# Variants of a minibinder against a Sphingobacterium response regulatory domain

The target was a response regulatory domain-containing protein from Sphingobacterium.

Target sequence: MKKTIVVCDDDKEILNAFSLVLENHYTIVISVANSLVLTEVLDTMNADILFLDIHMHARNGDMILRDLKSSAKYDKLPVIMMSGHIDGRRISLECGAEGFLAKPFELTDLENYIRRFVYESES

Starting binder sequence: HKTPEQLAVDAIREEAREILDIVYDETGVDMRSFFAEDVSLEDAKENLERLKAFYKQFEELKKELAQ

All structures and binding effects described here were estimated by computation and would have to be confirmed by experiment.

1. The first round applied D25->E/M31->F to the starting binder, the initial incumbent. D25, in the first helix, had no stable target contact, while loop residue M31 packed against target M45. In predicted binding, the pair was neither a gain nor a loss, and it was not kept. E25 stayed unengaged, and F31 reached target I30 as well as M45 without evident benefit.

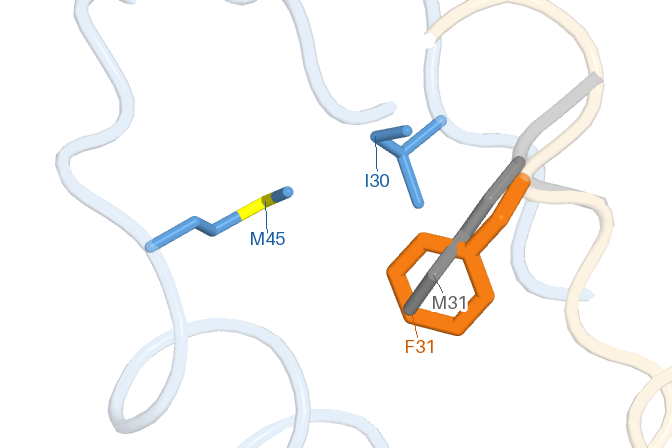
Binder edit M31->F beside target I30 and M45, with the old side chain gray, the new one orange and target residues blue. Throughout, dashed lines are the polar contacts of just the one model drawn; some don't hold up in repeat predictions, and the text doesn't count them.

2. R32->S shortened a binder loop residue that had no lasting contact with the target. The edit was expected to leave the complex about as stable. S32 could not be placed reliably, but the arginine appeared dispensable.

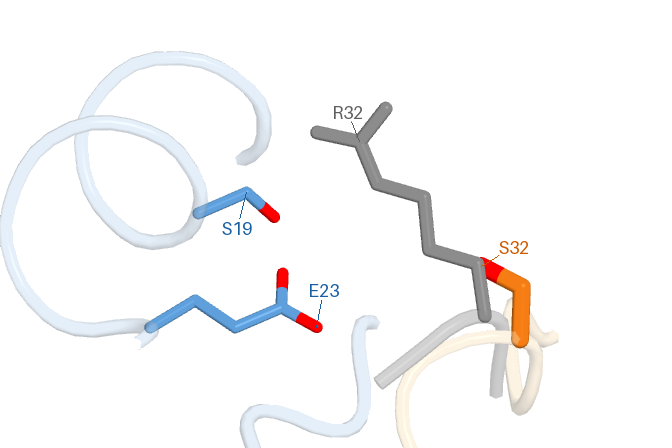
Binder edit R32->S with target S19 and E23.

3. D38->M/R50->Q replaced the binder's loop aspartate, which hydrogen-bonded to and lay against target H25, and a second-helix arginine that grazed target T4, I28 and M45. The computed call was no difference. Neither new residue held a contact, suggesting that the old interactions contributed little.

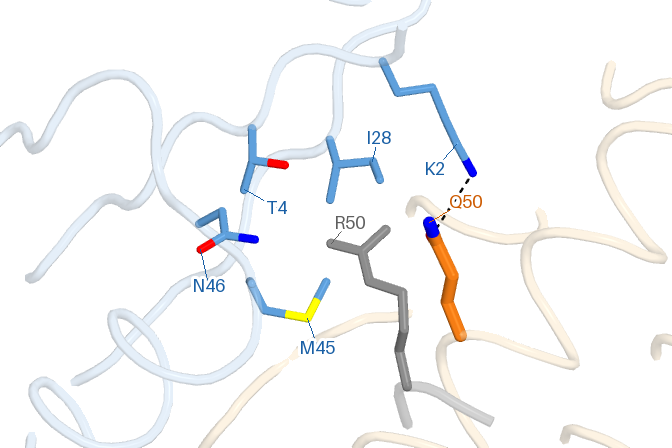
Binder edit R50->Q with target K2, T4, I28, M45 and N46.

4. F34->W enlarged a binder loop residue resting on target I28, I30 and M45. In this variant, predicted recognition of the target was poorer. The tryptophan's placement was uncertain, though its double ring may have been too bulky for this hydrophobic patch.

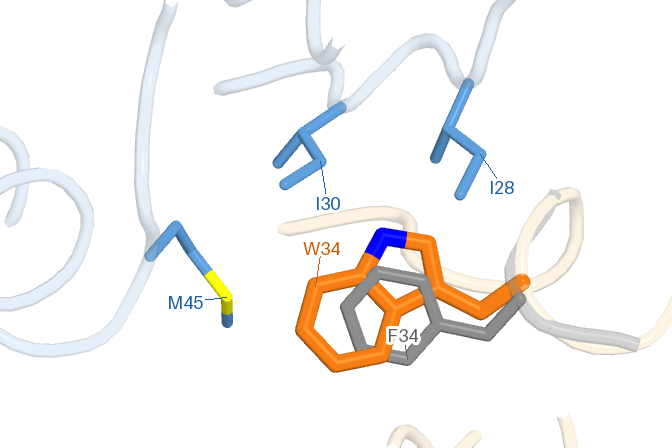
Binder edit F34->W with target I28, I30 and M45.

5. M31->N/Q57->Y altered the binder methionine lying against target M45 and a second-helix glutamine that brushed target E40 and T44. In modelled binding, this was a step backward from the incumbent. Neither residue was positioned with confidence. A polar amide may have suited the hydrophobic surface poorly, but either edit could have been responsible.

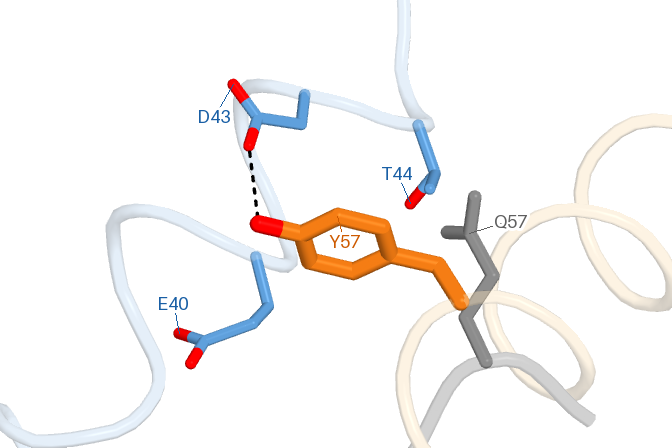
Binder edit Q57->Y with target E40, D43 and T44.

6. D30->M/D38->L made two binder loop aspartates hydrophobic. D30 had shared a backbone hydrogen bond with target S31, and D38 had engaged target H25. The complex was expected to remain about as strong. The new geometry was unresolved, although a bond between backbones need not depend on the side chain.

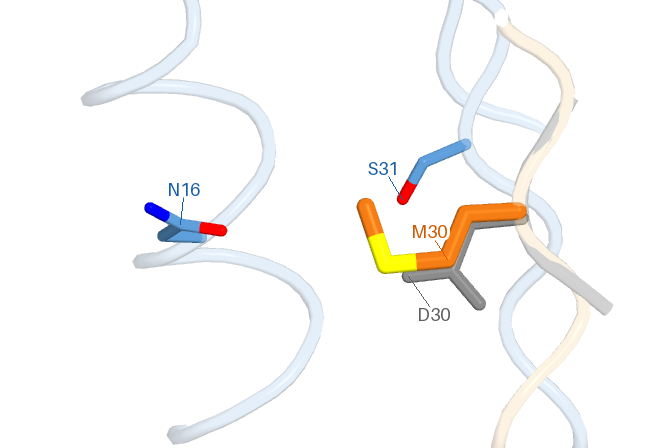
Binder edit D30->M with target N16 and S31.

7. V29->E put a charge where the binder's loop valine packed against target V32 and V41. The prediction came out worse. No dependable arrangement emerged for E29, but burying a carboxylate among valines would probably cost it water without supplying a polar partner.

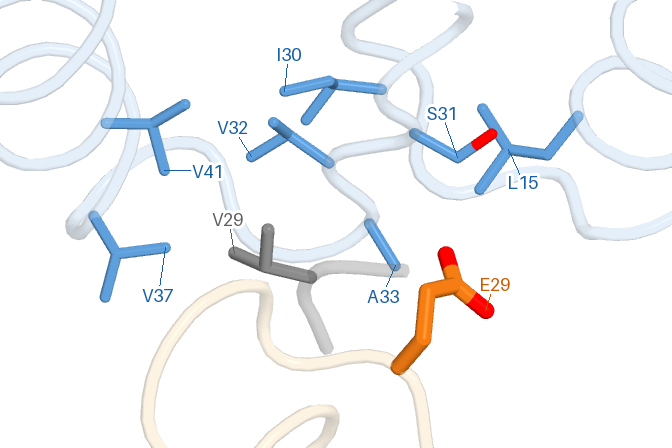
Binder edit V29->E with target L15, I30, S31, V32, A33, V37 and V41.

8. T27->G removed a side chain that sat on target V37 at the end of the binder's first helix. Predicted recognition was far better, and this variant replaced the starting design as the incumbent. G27 only skimmed target N34 and V37, but binder S33, A53 and Q57 gained packing against target V29, T44 and E40, respectively. Glycine's small size and backbone freedom may have let the loop and second helix settle closer.

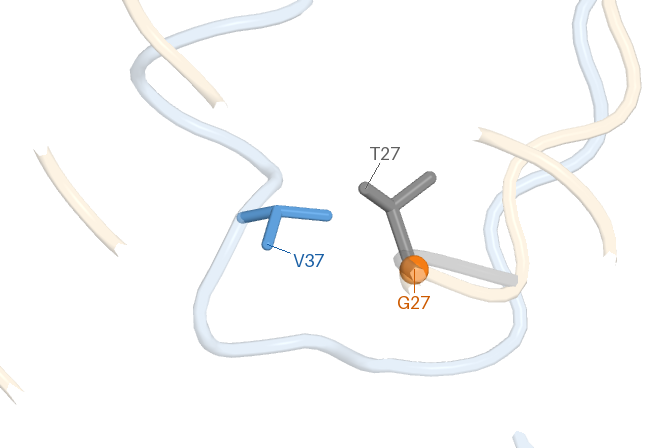
Binder edit T27->G with target V37.

9. A36->Y/E46->I changed a binder loop alanine in faint contact with target K2 and a second-helix glutamate that just reached target M1. In computed binding, the pair improved on the incumbent, and both edits were carried forward. Y36 packed against target K2 and I46 against target M1, while binder D38 lost a salt bridge to that lysine. Added nonpolar contact plausibly helped, although this round could not separate the edits.

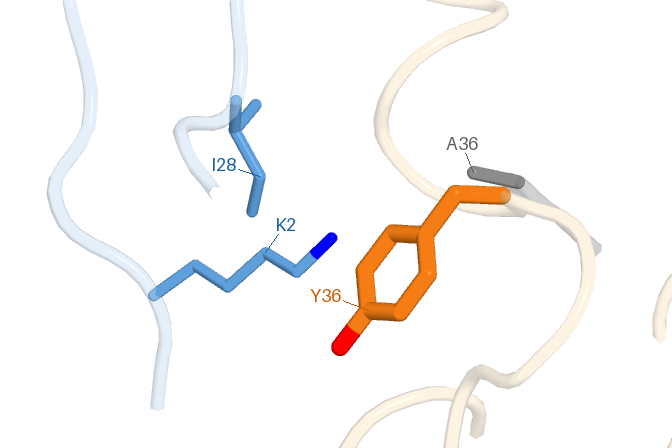
Binder edit A36->Y with target K2 and I28.

10. D38->Y replaced the binder loop aspartate, which now lacked a stable partner. The edit was expected to weaken the complex. Y38 found no partner either, and binder R50 gained packing against target M45, so the contacts did not explain the loss.

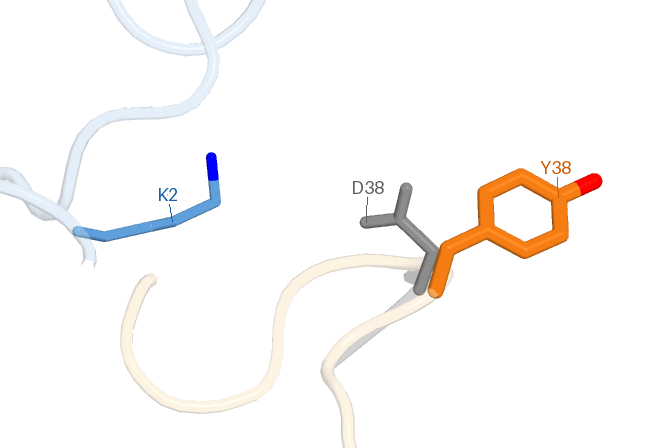
Binder edit D38->Y with target K2.

11. G28->D added a side chain to the binder loop where its backbone hydrogen-bonded to that of target A33. The prediction showed no clear difference, and the incumbent stayed. D28 kept the bond, leaned on target A33 and formed a salt bridge with target K12; binder R50 and F54 also gained contact with target M45 and V37, respectively. The cost of desolvating the charges may have offset these additions.

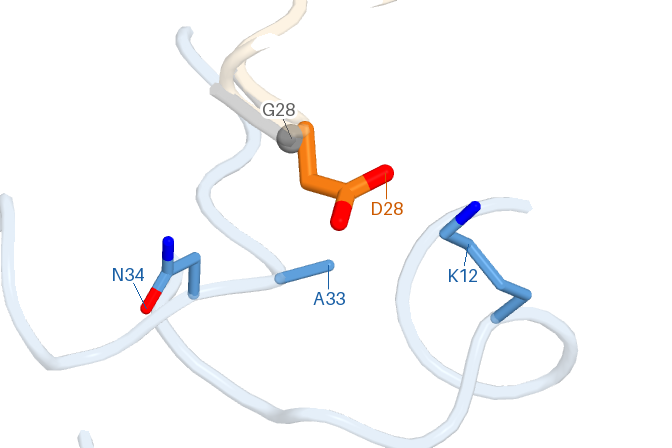
Binder edit G28->D with target K12, A33 and N34.

12. D30->T/N47->A changed the binder's backbone partner for target S31 and a second-helix asparagine lightly touching target M1 and I28. In this variant, modelled recognition was poorer. T30 preserved the backbone bond, A47 made no stable contact, and binder R50 and F54 gained packing against target M45. These changes offered no clear explanation and singled out neither edit.

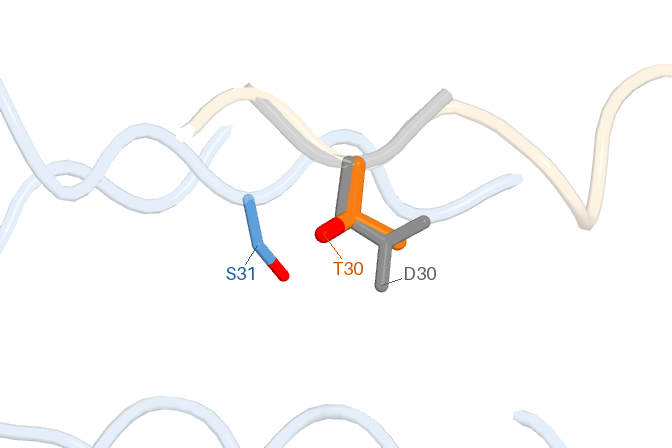
Binder edit D30->T with target S31.

13. S33->D replaced a binder loop serine that lay against target V29 and hydrogen-bonded to its backbone. Predicted binding was level with the incumbent, which was retained. D33 kept a bond to that backbone and packed against target I28, while binder F54 reached target V37. Either small polar residue apparently served here.

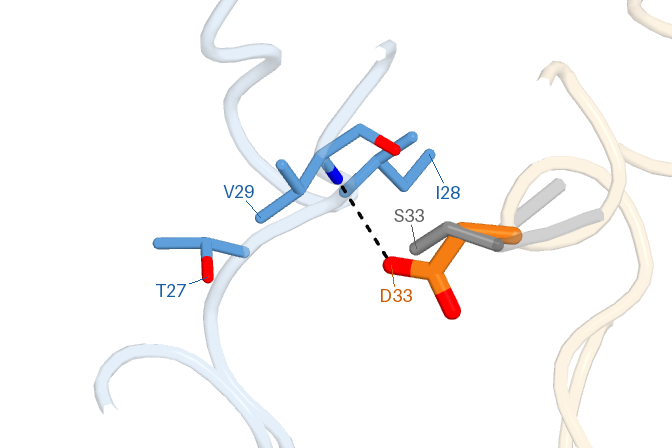
Binder edit S33->D with target T27, I28 and V29.

14. R50->N/Q57->Y altered the binder's second helix, where R50 grazed target M1, T4, T44 and M45, and Q57 rested on target E40 and T44. The pair was expected to weaken the complex greatly. N50 packed against target M45 and Y57 kept the glutamine's partners, but binder A53 lost contact with target T44. The tyrosine, also present in round 5, may have propped the helix away, though it was never tested alone.

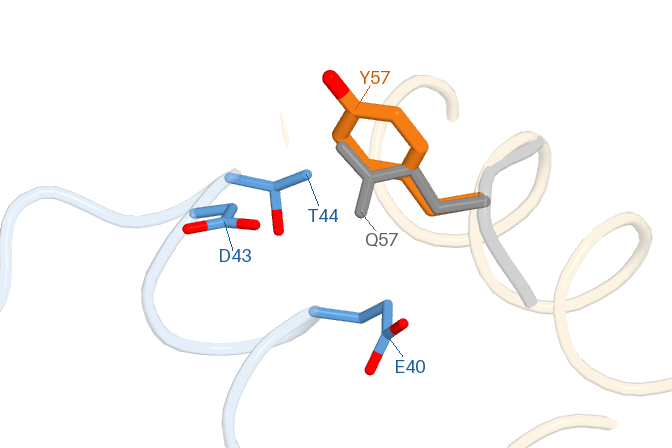
Binder edit Q57->Y with target E40, D43 and T44.

15. F34->L reduced the binder loop residue covering target I28, I30 and M45. The computed call was better, and the variant became the incumbent. L34 retained target I28 and M45 but not I30, and binder R50 gained packing against target M45. Together with the tryptophan result, this suggested that the patch preferred a compact hydrophobic group to a large ring.

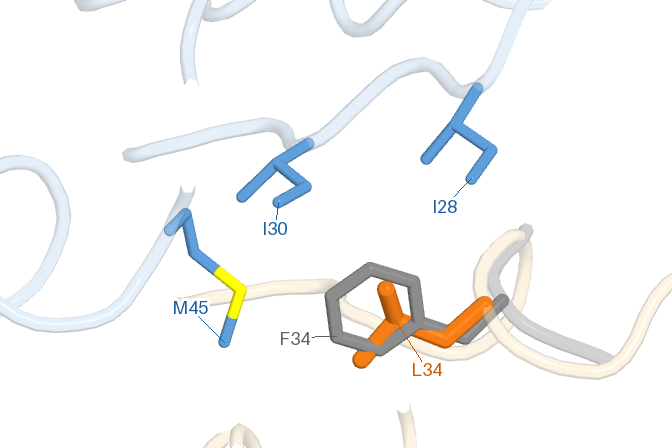
Binder edit F34->L with target I28, I30 and M45.

16. V29->Q placed a neutral amide at the binder position facing target V32 and V41. Predicted recognition was poorer. Q29 kept target V32 but exchanged V41 for V37, while binder M31 lost target V41 and binder Q57 lost target T44. Since glutamate had also fared worse, length or polarity seemed a likelier cause than charge alone.

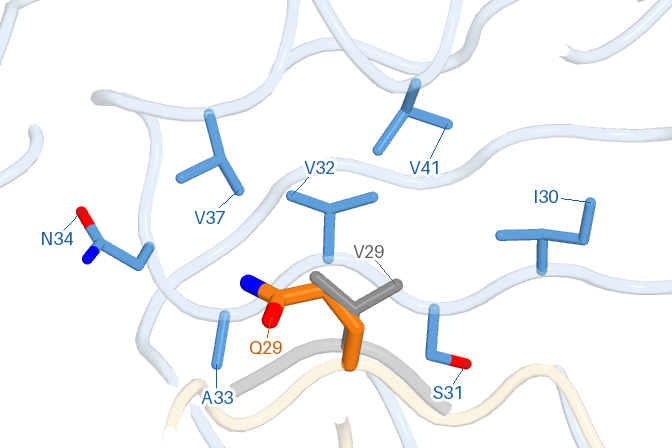
Binder edit V29->Q with target I30, S31, V32, A33, N34, V37 and V41.

17. M31->L/Y36->S changed the binder loop, where M31 now contacted target I30, V41 and M45, and Y36 lay on target K2 and I28. Modelled binding neither rose nor fell, so the incumbent stood. L31 kept target I30 and M45, and binder S36, S33 and D38 gained hydrogen bonds to target K2, E23 and H25, respectively. These may have balanced the lost packing, including that of binder N47 against target M1.

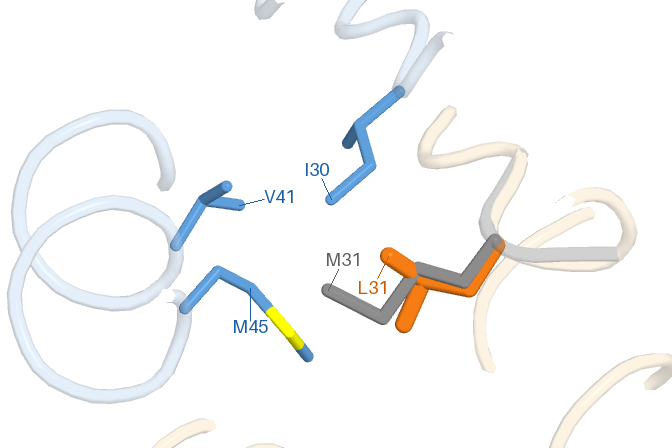
Binder edit M31->L with target I30, V41 and M45.

18. Y36->A restored the binder's original alanine, removing the ring from target K2 and I28. The edit was expected to leave the complex about as strong and was not adopted. A36 only brushed target K2 and E23, and binder N47 lost its packing against target M1. The tyrosine thus seemed dispensable, pointing indirectly to E46->I as the useful edit in round 9.

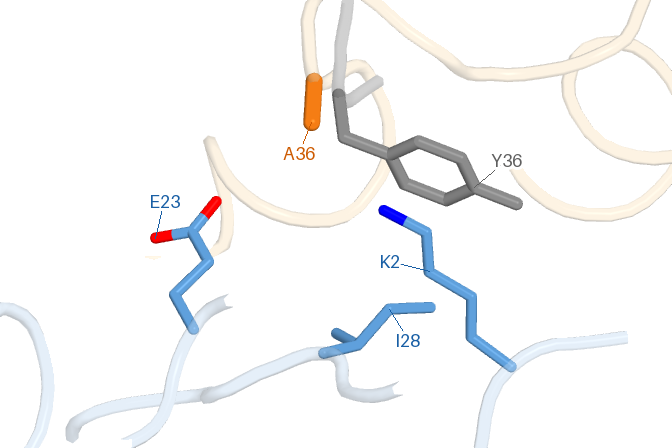
Binder edit Y36->A with target K2, E23 and I28.

The best design overall carried T27->G/F34->L/A36->Y/E46->I. It was predicted to bind far better than the start, with a confidently modelled interface.

Final binder sequence: HKTPEQLAVDAIREEAREILDIVYDEGGVDMRSLFYEDVSLEDAKINLERLKAFYKQFEELKKELAQ

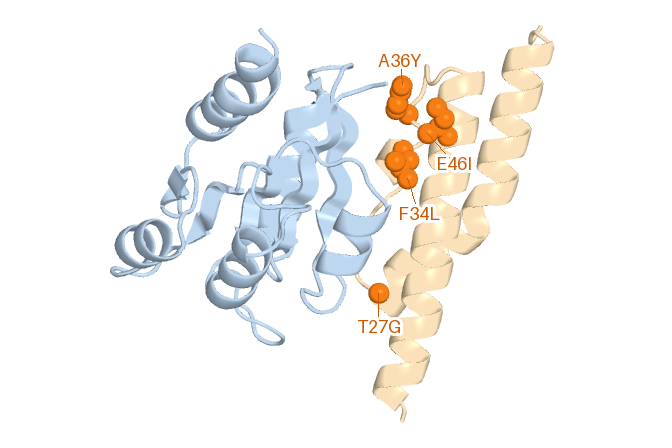
The final complex, with the target pale blue, the binder pale orange and side chains that differ from the start as orange spheres.

The predictions favored a binder loop running along the target's strand, with backbone hydrogen bonds from binder G28 and D30 to target A33 and S31, and a small polar residue at binder position 33 bonding to the backbone of target V29. Glycine at binder position 27, just before this loop, gave the largest gain. The target's hydrophobic surface of I28, I30, V32, V41 and M45 was well matched by binder valine at 29, a hydrophobic residue such as methionine at 31, and leucine at 34.

In the second helix, the favored design set isoleucine at 46 against target M1, laid A53, F54 and Q57 across the target patch of E40, V41 and T44, and covered target V37 with F58 and L61. Binder positions 32 and 36 appeared tolerant, and extra polar contacts brought no clear benefit. The predictions disfavored long polar residues at binder position 29, tryptophan at 34 and tyrosine at 38, along with the combinations M31->N/Q57->Y, D30->T/N47->A and especially R50->N/Q57->Y.